Q: The target is an aminotransferase-like plant mobile domain-containing protein from Maleae, possibly just one domain: MRNKFTHDVRVLVRDKCSANWESWRIVPEEIKTHLVDEFEPDWDIDQSDPNLMKCIDNIFKSSFRKWKFDVQCEAELNRIPKPPAVE

The starting design is a 91-residue minibinder: DDDDDDDDFDELLEIARGISNLKSKKIIVKSLIMMTKEKFDFKIIRVRRSRLSRRRKRRRIRRIRRKRRRIVRQLINYLLEVIRKLRIAAR

Backbone model:
Amino acid sequence: MRNKFTHDVRVLVRDKCSANWESWRIVPEEIKTHLVDEFEPDWDIDQSDPNLMKCIDNIFKSSFRKWKFDVQCEAELNRIPKPPAVE
Amino acid sequence: DDDDDDDDFDELLEIARGISNLKSKKIIVKSLIMMTKEKFDFKIIRVRRSRLSRRRKRRRIRRIRRKRRRIVRQLINYLLEVIRKLRIAAR
Repeated sequence: MRNKFTHDVRVLVRDKCSANWESWRIVPEEIKTHLVDEFEPDWDIDQSDPNLMKCIDNIFKSSFRKWKFDVQCEAELNRIPKPPAVE
Repeated sequence: DDDDDDDDFDELLEIARGISNLKSKKIIVKSLIMMTKEKFDFKIIRVRRSRLSRRRKRRRIRRIRRKRRRIVRQLINYLLEVIRKLRIAAR
């Protein structure tokens, strides 16, 4: 069974992030905070645990990288000639 | 831009070991296993797309696969330890 936690993170990243952001580092802090806040009620995240929060940030970073990679792969297959950044 | 730089896997595992809630730790370690496999898959694809010769690509991919296997084994062993602790706590 695949990890539901990681799947939910991927859905949020796909729905809320812009392809204009070249890396996770440059994503605005407001967006990162929003992602965690939208995620917290479903998963009972203890935001006072700094180790947990660092790991969650890294999981979002990894999901952001995967999403960008998947978009690039689809463009290379000639199905989507432009990146989604225009929207 | 692929400058998300980090093969600091040892640091990330140490941070995960610091999580106090065992249920949260289990979820995180399971997620790290999936992420690690994906991260190394991306590395392999980048090597395949590089300008390296076929022989250098094969050598690089073998090194990447060995490192992935070692790291995933560490994560699985830790996940089993966390699961064991959760079973003891449930008694």

How does it sit?

A: Its first helix and the following loop lie against target residues D49 to N58. Its second helix runs from the target's F5 and W43, past I59, to F69 and E76. All structures and binding effects here are computed, and would need experiments to confirm them.

Q: The first variant changes the binder's R to A at position 17 and E to D at position 38. R17 has no steady contact; E38 forms a salt bridge with target R10 and rests against K66. Does this strengthen binding?

A: No, predicted binding weakens greatly, with no reliable pose. The shorter aspartate may reach R10 and K66 poorly, though neither substitution is tested alone.

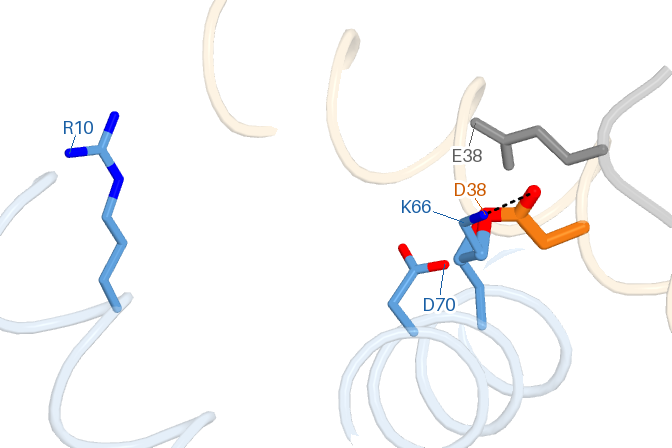
E to D at position 38, with the old side chain gray, the new one orange, and target R10, K66 and D70 blue. Dashes in these pictures mark polar contacts in a single prediction; the text follows the consensus of the predictions, so the two can differ.

Q: Next come M to V at position 35 and R to V at position 46. M35 touches target N58, I59 and S62; R46 sits near the similarly charged target R65. Does binding go down?

A: Yes, it is predicted to fall sharply, leaving the binder's placement uncertain. Valine favors helices poorly, so adding two may unsettle the second helix.

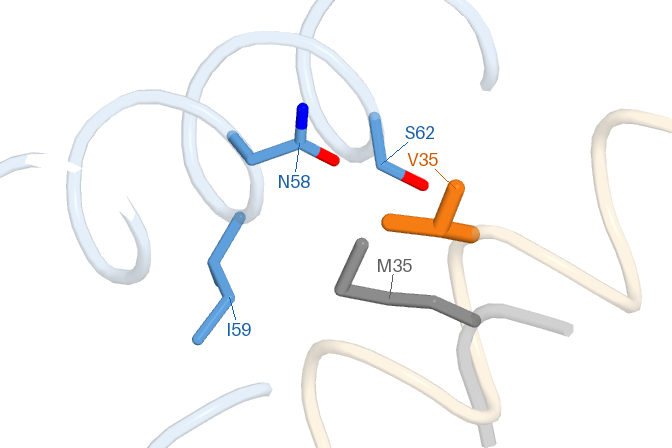
M to V at position 35, overlaid on the earlier pose near target N58, I59 and S62.

Q: Assume S to E at position 31 and K to M at position 39. S31 hydrogen-bonds to target N3 and T6 and touches I59; K39 grazes target R65. Is binding predicted to drop?

A: Yes, steeply, and no convincing complex forms. Glutamate is plausibly too large and charged for the space beside target I59.

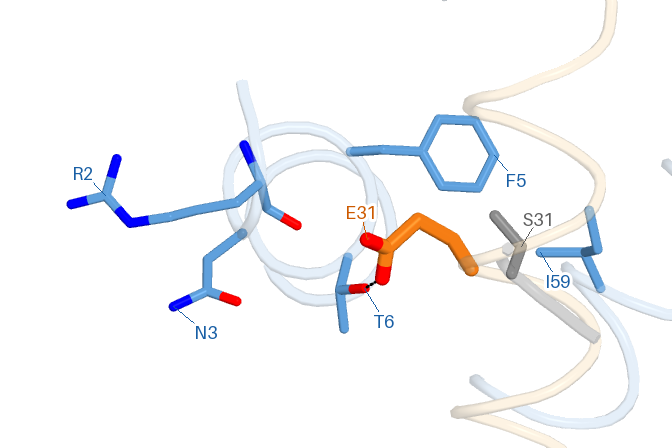
S to E at position 31, among target N3, F5, T6 and I59.

Q: Take I to H at position 19 and M to N at position 34. I19, in the loop, contacts target N51 and L52; M34 contacts target T6. Is binding stronger?

A: No, it is modelled as far weaker, without a settled pose. Both substitutions replace hydrophobic side chains with polar ones, probably sacrificing packing.

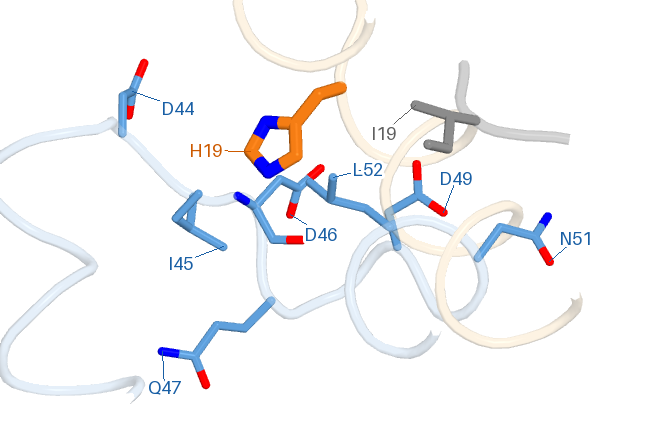
I to H at position 19, overlaid on the earlier pose near target D49, N51 and L52.

Q: Binder D6 has no steady partner, while E38 pairs with target R10. After D to N at position 6 and E to I at position 38, does binding fall?

A: Yes, predicted binding falls heavily, and the pose becomes unreliable. Position 38 is the likelier cause, since isoleucine lacks glutamate's reach and charge.

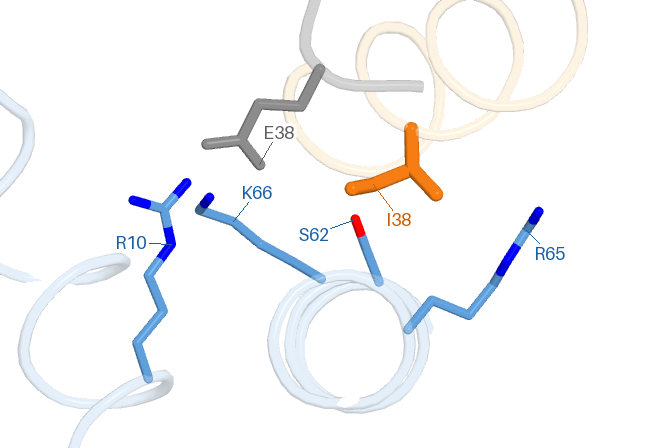
E to I at position 38, overlaid on the earlier pose near target R10 and K66.

Q: Suppose F to Y at position 42 and I to T at position 45. Both old residues lean on target F69, and F42 also on target K66. Is a drop expected?

A: No, binding is predicted to stay about level. Y42 keeps only target F69, which T45 just brushes. Binder D5 gains a salt bridge to target R65, perhaps offsetting lost packing. The starting design remains the best so far.

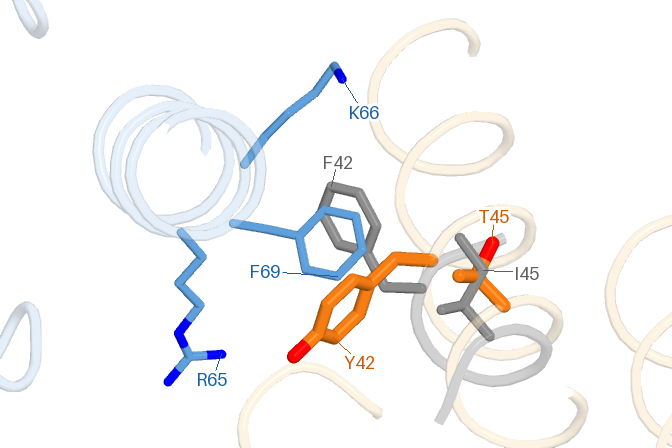
F to Y at position 42 and I to T at position 45, near target R65, K66 and F69.

Q: What about I to A at position 15 and F to M at position 42? I15, in the first helix, touches target N51, K54 and C55; F42 touches target K66 and F69. Does binding strengthen?

A: Yes, stronger binding is predicted, and both substitutions carry forward. A15 retains target N51 and K54, and M42 keeps both partners. Binder E11 now pairs with target K54, and binder R46 meets target F69. Smaller or more flexible side chains may let the helices settle better.

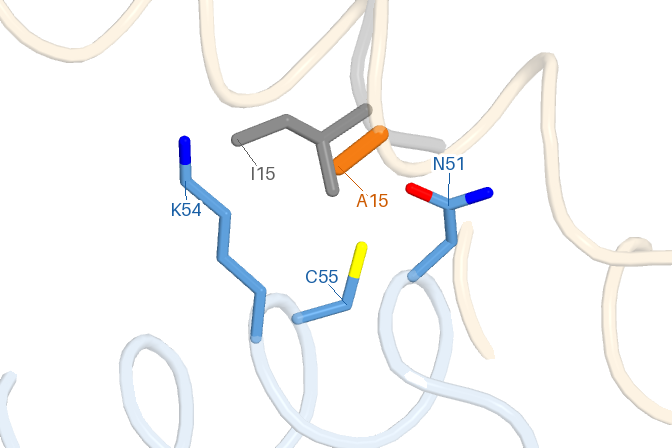
I to A at position 15, beside target N51, K54 and C55.

Q: Binder G18 makes a backbone hydrogen bond to target N51, and R49 a salt bridge to target E76. After G to L at position 18 and R to H at position 49, does binding decline?

A: Yes, greatly in the prediction, with no dependable pose. The first helix may need glycine's flexibility at its end, or the shorter, mostly neutral histidine may fail to hold E76.

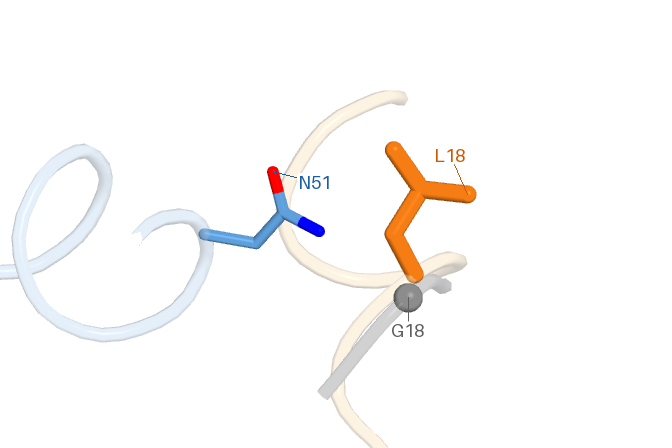
G to L at position 18, beside target N51.

Q: Assume instead G to D at position 18, with L to Q at position 32. G18 bonds to target N51, and L32 only skims target I59. Is binding predicted to drop?

A: Yes, severely, and the placement is again uncertain. Losing glycine may strain the turn, or glutamine may disrupt hydrophobic packing.

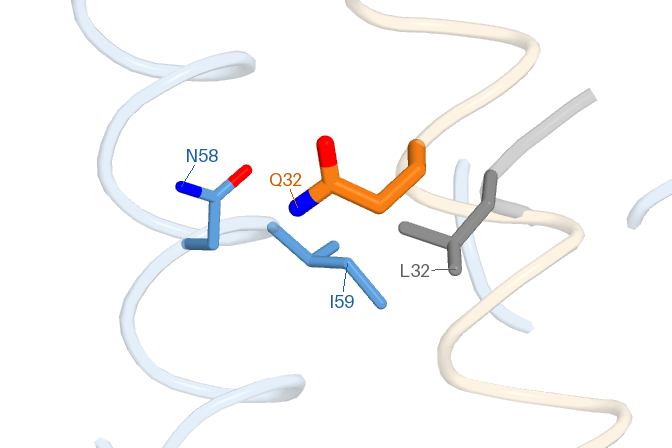
L to Q at position 32, overlaid on the earlier pose near target N58 and I59.

Q: Consider I to S at position 19 and E to T at position 38. I19 covers target N51 and L52; E38 reaches target R10 and K66. Does binding improve?

A: No, computed binding is far weaker, with no clear pose. Both replacements may be too short to maintain those contacts.

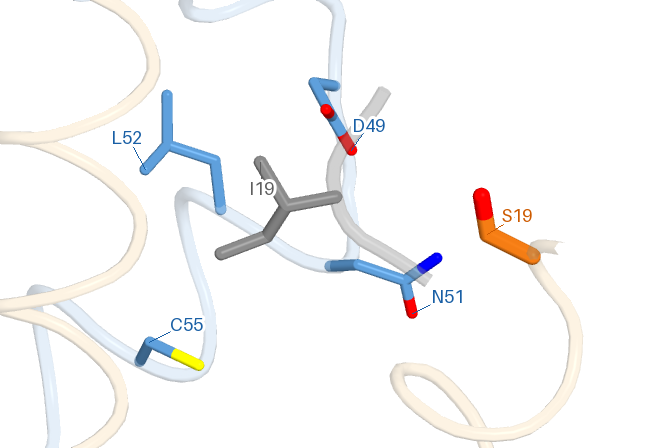
I to S at position 19, overlaid on the earlier pose near target N51 and L52.

Q: Binder E11 pairs with target K54, and L12 lies against target C55 and N58. After E to A at position 11 and L to E at position 12, does binding go down?

A: No, predicted binding holds roughly level, and neither substitution is kept. The salt bridge disappears and E12 only grazes its partners, but binder I19 picks up target C55, possibly compensating.

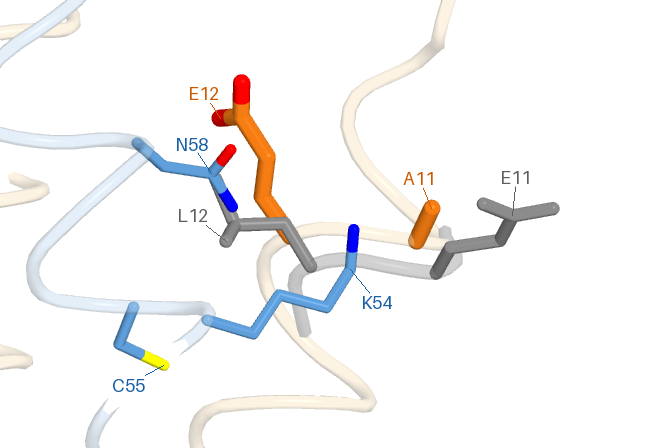
E to A at position 11 and L to E at position 12, near target K54, C55 and N58.

Q: Suppose I to T at position 28 and M to E at position 42. I28 nestles among target F5, L52 and C55; M42 meets target K66 and F69. Is a drop predicted?

A: Yes, a large one, with no trustworthy pose. Polar side chains probably suit these largely hydrophobic patches poorly, though either substitution could be responsible.

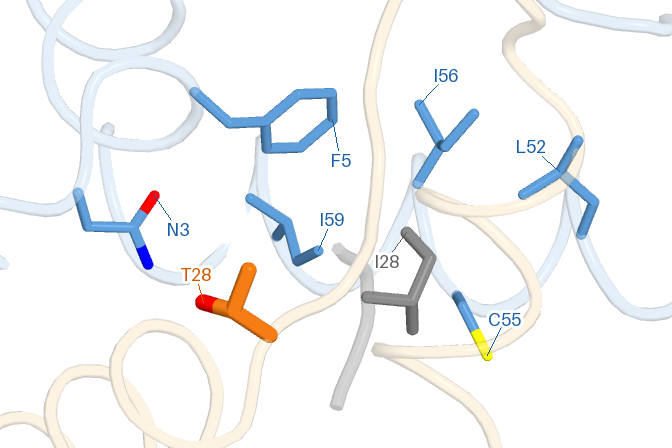
I to T at position 28, overlaid on the earlier pose near target F5, L52 and C55.

Q: Take E to A at position 11 and R to K at position 49, whose old side chains pair with target K54 and E76 respectively. Is binding stronger?

A: No, predicted binding about matches the best design so far, which stays. K49 preserves its salt bridge, suggesting that lysine can stand in for arginine. A11 loses its bridge, while binder D7 gains bridges to target K61 and R65.

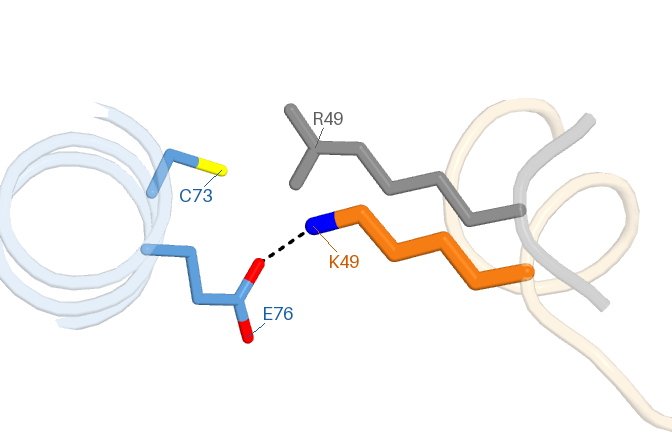
R to K at position 49, near target C73 and E76.

Q: At those same salt bridges, does binding fall after E to Q at position 11 and R to L at position 49?

A: Yes, predicted binding falls sharply, and no firm pose emerges. Since position 11 tolerates alanine, losing the positive charge facing target E76 is the likelier cause.

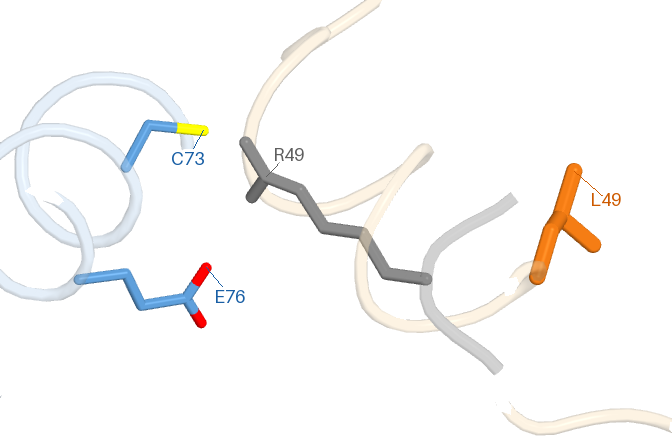
R to L at position 49, overlaid on the earlier pose near target C73 and E76.

Q: Assume M to E at position 34 and M to T at position 35. M34 touches target N3 and T6; M35 touches target N58, I59 and S62. Is binding predicted to drop?

A: No, it is predicted to rise, and both substitutions carry forward. E34 hydrogen-bonds to target T6 and forms a salt bridge with R10. T35 keeps only target S62, while binder L32 settles against target I59. The new polar contacts plausibly help, though their effect is not isolated.

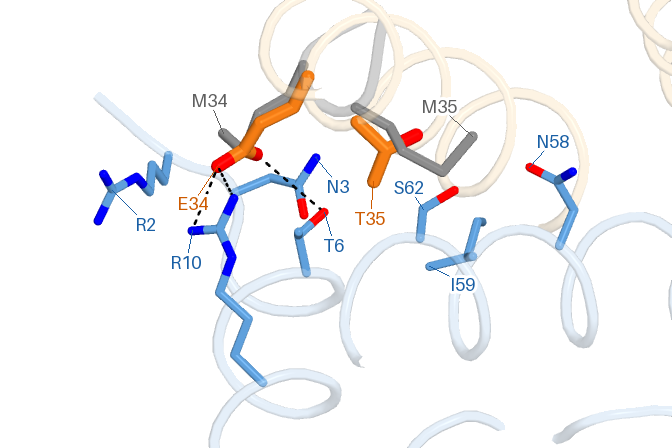
M to E at position 34 and M to T at position 35, near target T6, R10, I59 and S62.

Q: With L32 now on target I59, and E34 on target T6 and R10, do L to M at position 32 and E to W at position 34 strengthen binding?

A: No, modelled binding is much weaker. M32 has no steady contact, and W34 rests on target R2 and T6 without the hydrogen bond or salt bridge. Binder S20 also loses its backbone bond to target D49, suggesting a wider shift.

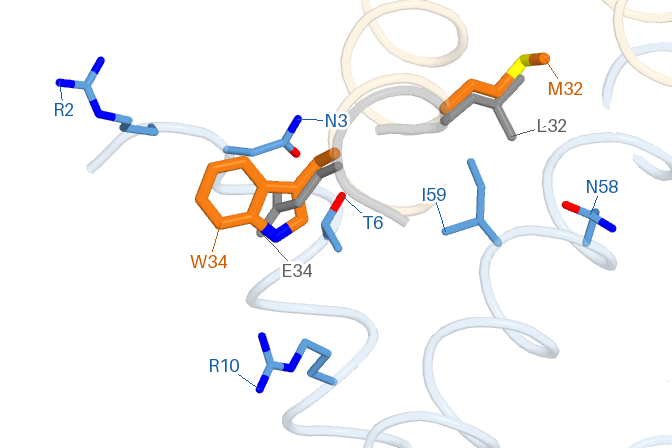
L to M at position 32 and E to W at position 34, near target R2, T6, R10 and I59.

Q: Binder E34 and E38 both pair with target R10. After E to K at position 34 and E to R at position 38, does binding decline?

A: Yes, it is predicted to decline. K34 still touches target T6 and R38 target K66, but both salt bridges vanish, and K34 approaches the positive target R2. This patch appears to prefer acidic partners.

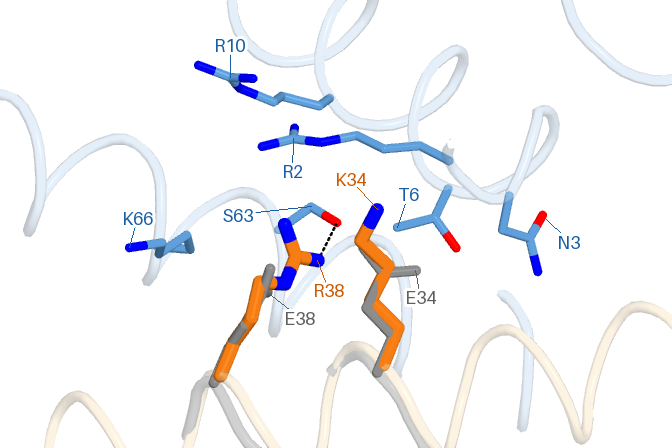
E to K at position 34 and E to R at position 38, near target R2, T6, R10 and K66.

Q: Suppose S to M at position 24 and S to A at position 31. S24 brushes target L52; S31 hydrogen-bonds to target N3 and T6 and touches I59. Is a drop expected?

A: No, predicted binding rises, and both are kept. M24 lies against target I45 and L52, and A31 against target F5 and I59. Binder D7 also engages target N58 and K61. Added hydrophobic packing may outweigh the lost hydrogen bonds.

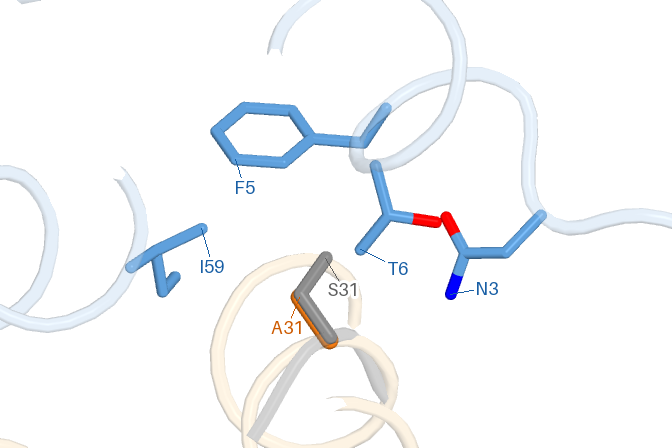
S to A at position 31, among target N3, F5, T6 and I59.

Q: Consider D to S at position 3 and R to Q at position 46. D3 forms a salt bridge with target R65; R46 leans on target F69. Does binding strengthen?

A: No, computed binding is about unchanged, so neither is kept. S3 scarcely reaches R65, while Q46 retains F69. Neighboring binder aspartates probably cover for the lost charge.

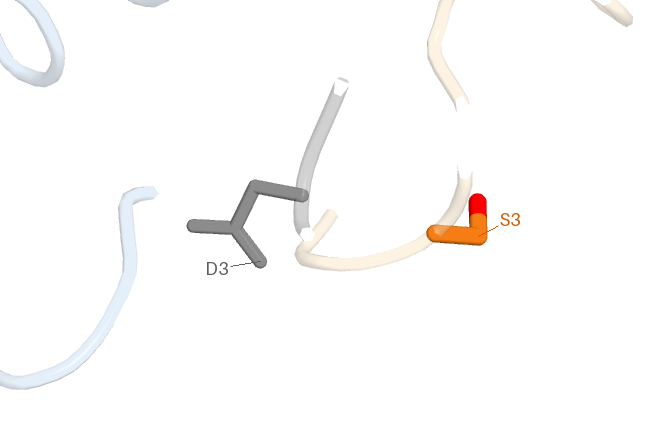
D to S at position 3, with the old binder overlaid on the new pose.

Q: Which design is best overall?

A: The one combining A15, M24, A31, E34, T35 and M42. It is predicted to bind far better than the start, with a confidently modelled interface: DDDDDDDDFDELLEAARGISNLKMKKIIVKALIETTKEKFDMKIIRVRRSRLSRRRKRRRIRRIRRKRRRIVRQLINYLLEVIRKLRIAAR

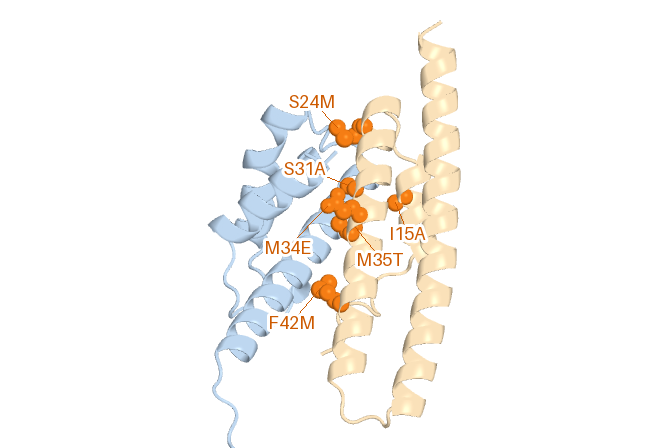
The final complex, with the target pale blue, the binder pale orange, and side chains that differ from the start as orange spheres.

Q: What does this target want from a binder?

A: The predictions favor hydrophobic side chains at binder positions 19, 24, 27, 28 and 32, covering the target surface around F5, L52 and I59, with alanine at 15 and 31 and glycine at 18. They favor glutamates at 34 and 38 facing target R10, nonpolar packing from 42 and 45 against target F69, and arginine or lysine at 49 for target E76. Binder positions 3, 11 and 12 appear more forgiving.

They disfavor polar replacements at 19 and 28, a large charged residue at 31, shortening 38, positive charges facing target R10, and losing the charge at 49. Because the substitutions come in pairs, each single-position preference remains an inference.